Substitutions in a nanobody designed against a BMERB domain-containing protein

The target was a BMERB domain-containing protein from Ancylostoma ceylanicum: MYYFLVMRPADPGSPNMSNNEQVRSNLLERVGIFRDLEEQYNEEIEAQREELARELVGATVDSPPEILDGLRVRLRLIRVLKRIRRLIMFSRFLAQALADNIDP

The starting nanobody, numbered sequentially like the target, was: QVQLQESGGGLVQAGGSLRLSCAASGSTSNIDAMGWYRQAPGKEREFVAGIDDNGFTAYADSVKGRFTISRDNDTVYLQMNSLKPEDTAVYYCAAEDESDYLSNDYFSYWGQGTQVTVSS

All structures and effects on binding described here were computed, not measured.

Trial 1, E96->D + Y106->P, was predicted to diminish binding greatly, and the starting design remained the parent sequence. In CDR3, Y106 had hydrogen-bonded to target E38 and lain against R85, R86 and M89, while E96 only grazed K82 and R86. The variant could not be placed reliably. Proline removes the aromatic ring and constrains the backbone, a plausible cause, though the shorter acid may also have contributed.

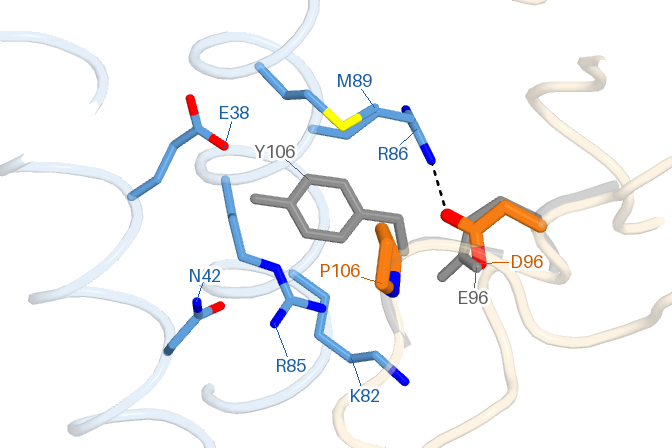
Y106->P and E96->D near target E38, K82, R85, R86 and M89, with old side chains gray, new ones orange and target residues blue. These views use one predicted model apiece and draw its polar contacts as dashes; some don't hold up in repeat predictions, and the text doesn't count them.

In trial 2, I51->L + S99->T improved predicted binding, and both entered the parent sequence. Before and after, position 51 in CDR2 only brushed target F90, and position 99 in CDR3 only brushed R79. Binder E96 gained a salt bridge to target K82, so the benefit may have been indirect; the substituted residues' own contacts did not explain it.

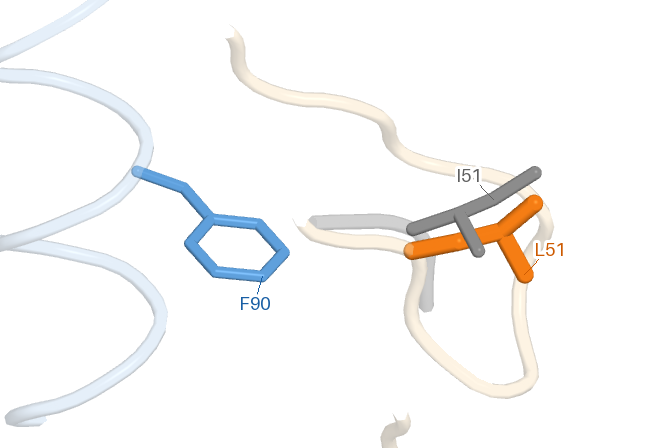
I51->L beside target F90.

Trial 3 introduced D52->Y, and the predicted effect was strongly negative. This CDR2 aspartate had made only marginal contact with target F90, yet with tyrosine no dependable binding mode emerged. The ring may have been too bulky, or the negative charge may have been useful near target R83 and R86.

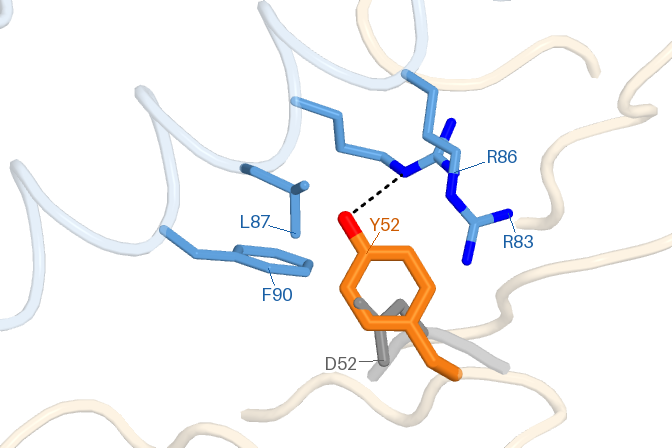
D52->Y with target R83, R86, L87 and F90.

With E98->P + L102->F in trial 4, the modelled interface improved, and both CDR3 substitutions were carried forward. F102 kept the backbone hydrogen bond to target R49 and added hydrophobic contact with target L52 and L56. P98 rested against R79 as the glutamate had, and may have stiffened the loop. Binder D52 gained a salt bridge to R86, while those from D32 to R86, D53 to R83 and E96 to K82 disappeared. Neither substitution could be credited separately.

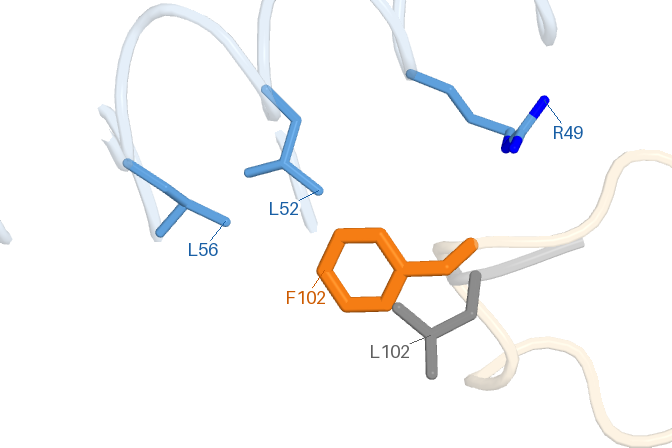
L102->F with target R49, L52 and L56.

Trial 5, E96->D + F102->L, was inferior by the score and was discarded. Leucine kept the backbone bond to target R49 but no longer reached the target's L52 and L56. D96 preserved the salt bridge that E96 by then made with R86, but binder D52 lost its own as D32 regained one, and binder Y101 lost a hydrogen bond to R79. Either the smaller hydrophobe or the rearranged charges could have been responsible.

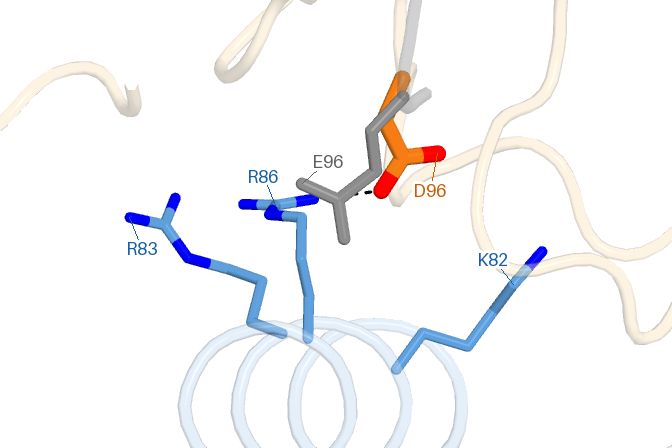
E96->D with target K82, R83 and R86.

Predicted binding was reduced by T99->Y + Y106->I in trial 6. Tyrosine at 99 leaned on target R79 just as threonine had. Isoleucine at 106 still covered R85, R86 and M89 but, lacking a hydroxyl, could not hydrogen-bond to E38. That loss was a likely cost, and a restored salt bridge from binder D53 to R83 did not rescue the variant.

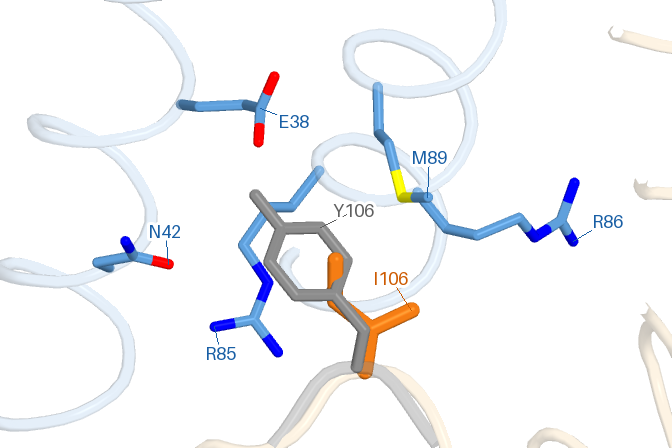
Y106->I with target E38, R85, R86 and M89.

Trial 7, D32->T, was predicted to boost binding and became the parent sequence. The CDR1 aspartate had formed a salt bridge with target R83. Threonine stayed against that arginine without the charge, and binder D53 took up the salt bridge. Perhaps R83 was better served by one well-placed acid and a small neutral neighbour than by competing acids.

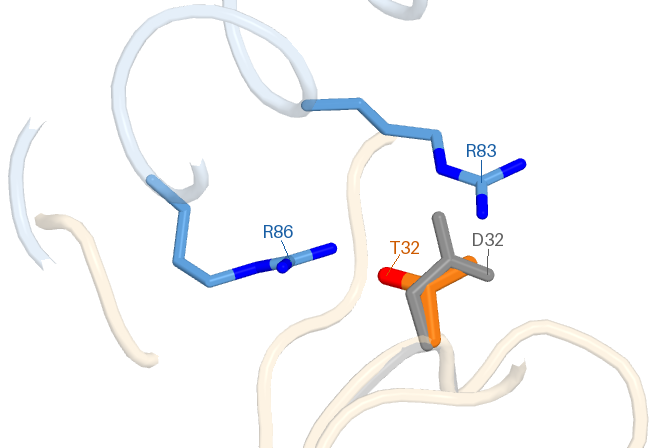
D32->T with target R83 and R86.

In trial 8, L51->Y + E96->L made the modelled interface deteriorate sharply, leaving no trustworthy placement. Binder L51 had hardly met target F90, whereas E96 had lain along R86 in a salt bridge. Leucine cannot pair with an arginine's charge, although a bulky tyrosine at 51 might also have disturbed CDR2.

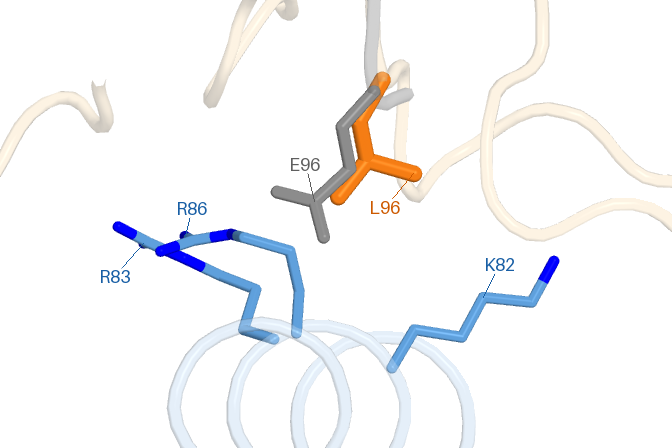
E96->L near target K82, R83 and R86, with the variant superimposed on the parent's pose.

Trial 9 combined T32->D + Y106->E and was far inferior by the score. New salt bridges formed, from binder D32 to target R83 and R86 and from E106 to R85. However, position 106 lost its hydrogen bond to E38 and placed a negative charge near that acid. Added ion pairs apparently could not replace the tyrosine, and the reversion also undid a favorable substitution.

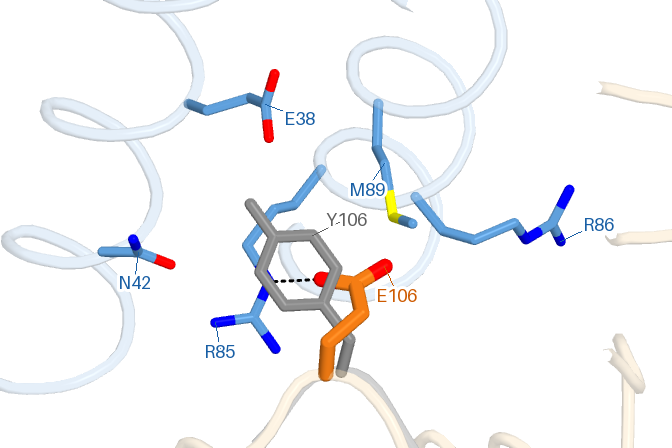
Y106->E with target E38, R85, R86 and M89.

The predicted effect of E96->D + Y106->L in trial 10 was strongly negative, and the complex could not be modelled with confidence. The pair shortened the binder acid facing target R86 and removed the ring and hydroxyl that spanned E38, R85, R86 and M89. Weakening both neighbours of R86 at once may have unseated CDR3.

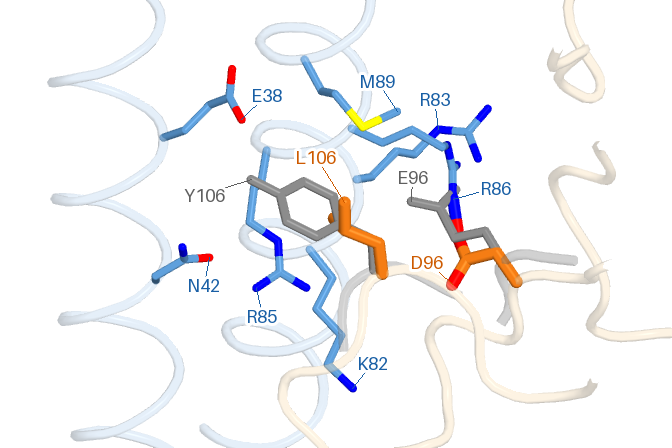
Y106->L and E96->D with target E38, K82, R85, R86 and M89.

Trial 11, D100->R + N104->D, greatly reduced predicted binding and gave no reliable placement. Binder D100 had held target K82 through a backbone hydrogen bond, and arginine would bring like charges together there. Binder N104 had touched I45 and hydrogen-bonded to R85 and the backbone of N42. Aspartate lacks the amide's hydrogen-bond donor and would sit near target E46, so both substitutions were suspect.

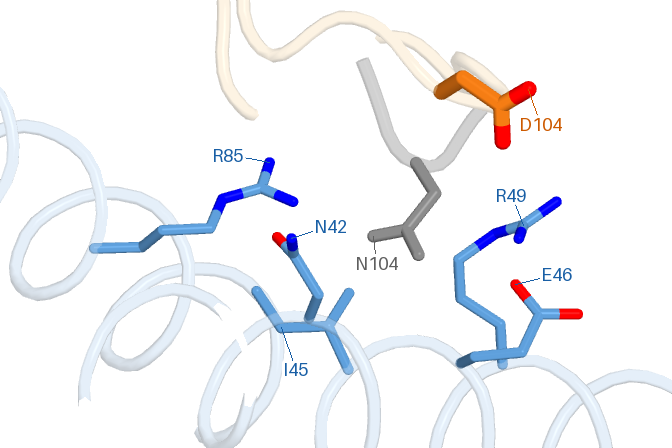
N104->D near target N42, I45, E46 and R85, with the variant overlaid on the parent's pose.

The modelled interface deteriorated with A58->I + N104->V in trial 12. Isoleucine in CDR2 extended the contact with target F90 to F93 and L94, but framework F47 lost M89 and F90, and binder F56 lost L87, suggesting crowding. Valine at 104 retained only the backbone bond to R85, giving up the asparagine's other contacts with N42, I45 and R85.

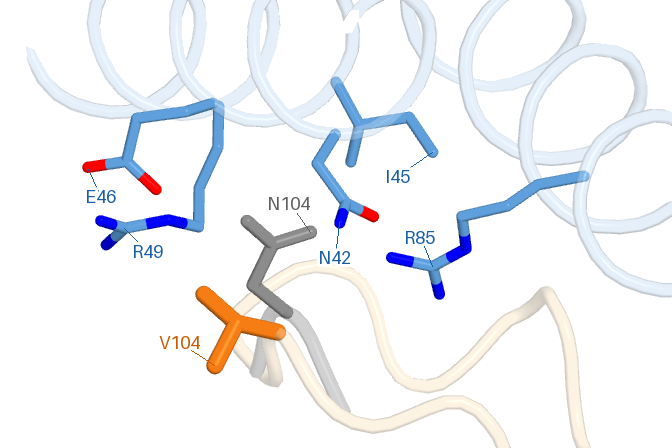
N104->V with target N42, I45, E46 and R85.

Trial 13, F56->Y + Y59->P, left predicted binding essentially unchanged, so the parent sequence was retained. Tyrosine at 56 kept the ring contacts with target L87 and F90 and added a hydrogen bond to S91. Position 59 stayed peripheral, while framework D61 drew away from target Q96, A97 and D100. These CDR2 changes were either each minor or offset one another.

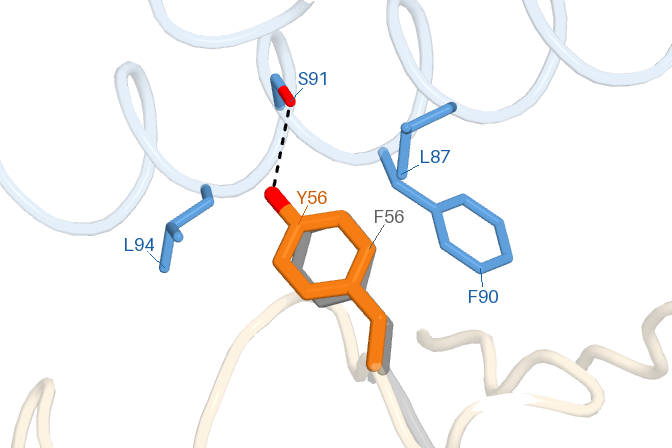
F56->Y with target L87, F90 and S91.

In trial 14, P98->E + Y106->D was predicted to diminish binding severely. Binder P98 had nestled against target R79, K82 and R83; glutamate kept R79 and formed a salt bridge with R83. D106 paired with R85 but gave up the tyrosine's hydrogen bond to E38 and its coverage of R85, R86 and M89. Again, new salt bridges seemed a poor exchange for close packing.

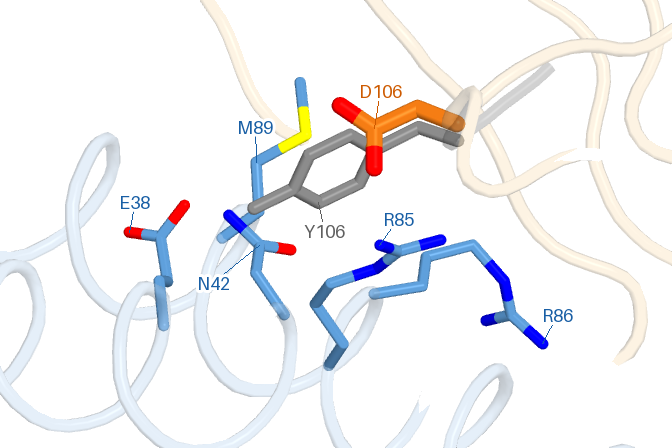
Y106->D with target E38, R85, R86 and M89.

Trial 15, D52->W + S103->Q, was far inferior by the score, with no credible arrangement of the two chains. Tryptophan removed binder D52's salt bridge to target R86 and added considerable bulk, echoing the tyrosine in trial 3. S103 in CDR3 had made a backbone hydrogen bond to K82, and the longer glutamine may also have been hard to accommodate.

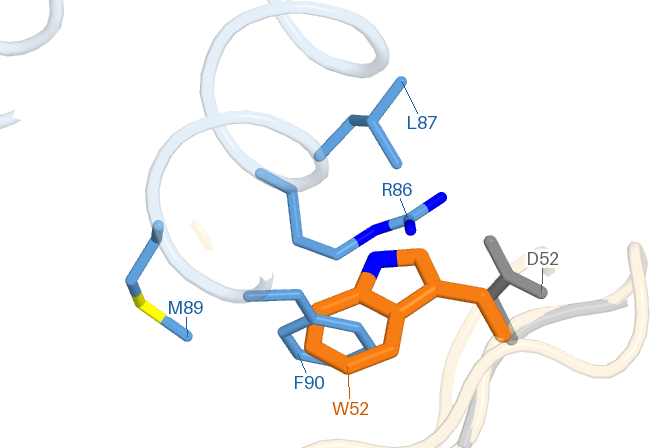
D52->W near target R86, L87, M89 and F90, with the variant placed on the parent's pose.

Trial 16 made E96->D alone, and predicted binding was reduced. Aspartate kept the contact and salt bridge with target R86, but binder D52 lost both, as in trial 5. Glutamate's extra length probably let R86 engage both acids. This substitution could thus account for some of the decline in trials 1, 5 and 10, though alone it did not abolish the placement.

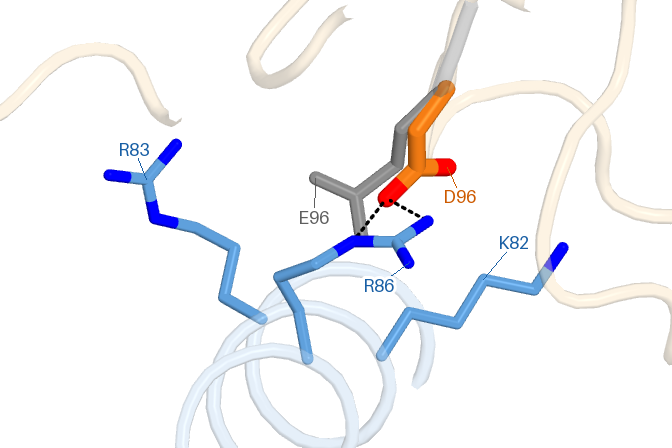
E96->D with target K82, R83 and R86.

For A33->S in trial 17, the predicted effect was negative. Both CDR1 side chains sat against target R86, and the only contact lost was a distant one, between framework D61 and target Q96. The contacts offered little explanation, though a hydroxyl without a partner may have been unwelcome.

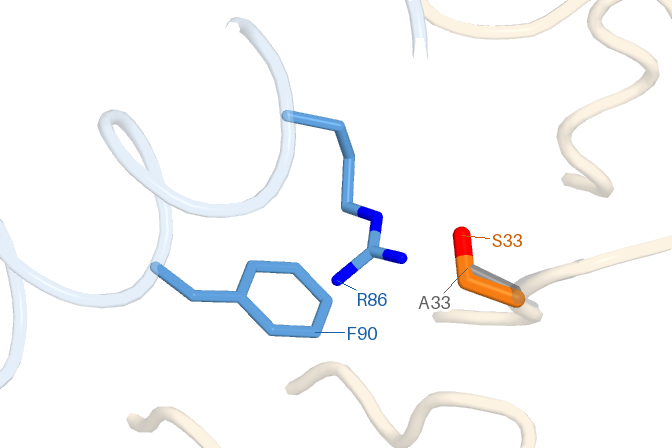
A33->S with target R86 and F90.

Trial 18, D100->S + Y101->M, caused a large deterioration of the modelled interface. Backbone hydrogen bonds to target K82 and R49 survived. Methionine still touched target L52 and L75, but lost the tyrosine's contact with I78 and R79, including the hydrogen bond to R79. Binder N104 also slipped from N42 and I45. Losing the ring probably loosened CDR3, although removing the charge near K82 may have contributed.

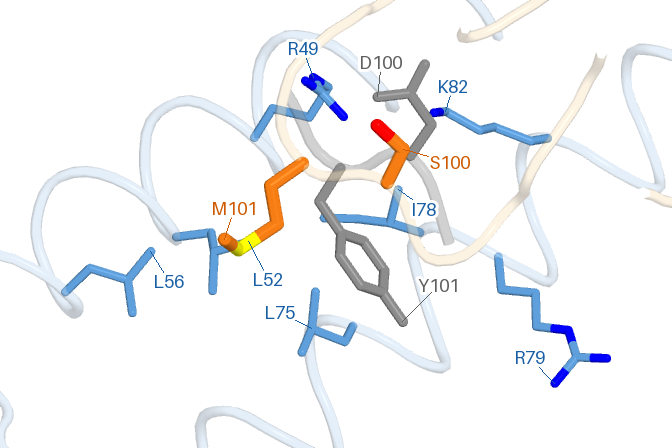
Y101->M and D100->S with target R49, L52, L75, I78, R79 and K82.

The best design came from trial 7 and carried D32->T, I51->L, E98->P, S99->T and L102->F. It had a confidently modelled interface and much better predicted binding than the start: QVQLQESGGGLVQAGGSLRLSCAASGSTSNITAMGWYRQAPGKEREFVAGLDDNGFTAYADSVKGRFTISRDNDTVYLQMNSLKPEDTAVYYCAAEDPTDYFSNDYFSYWGQGTQVTVSS

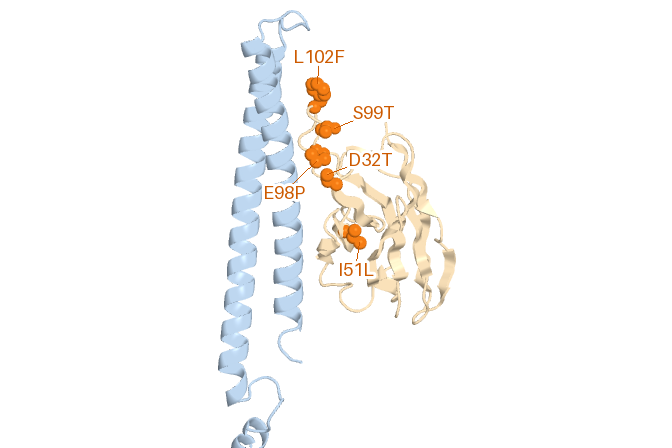
The final complex, with the target pale blue, the binder pale orange and side chains differing from the start as orange spheres.

Against this helical target, the predictions favor a CDR3 with tyrosines at 101 and 106, each combining broad packing with a hydrogen bond. Binder Y101 covered target L52, L75, I78 and R79, while Y106 covered R85, R86 and M89 and reached E38. Between them, N104 supplied a neutral amide, and the loop's backbone bonded to target R49, K82 and R85. Every replacement at these three positions scored worse, though always alongside another substitution. Proline at 98 and phenylalanine at 102 were favored as a pair, although the latter's leucine contacts did not persist in the final model.

At the target's arginines, the predictions favor well-placed acids: binder D52 and the longer E96 for R86, and D53 for R83, with neutral threonine at 32 and alanine at 33. The hydrophobic patch around target F90 was met by binder F47, a small A58 and an aromatic ring at 56. The predictions argue against bulky aromatics at 52, shortening the acid at 96, and trading the CDR3 tyrosines or N104 for aliphatic or acidic side chains, even when new salt bridges appear.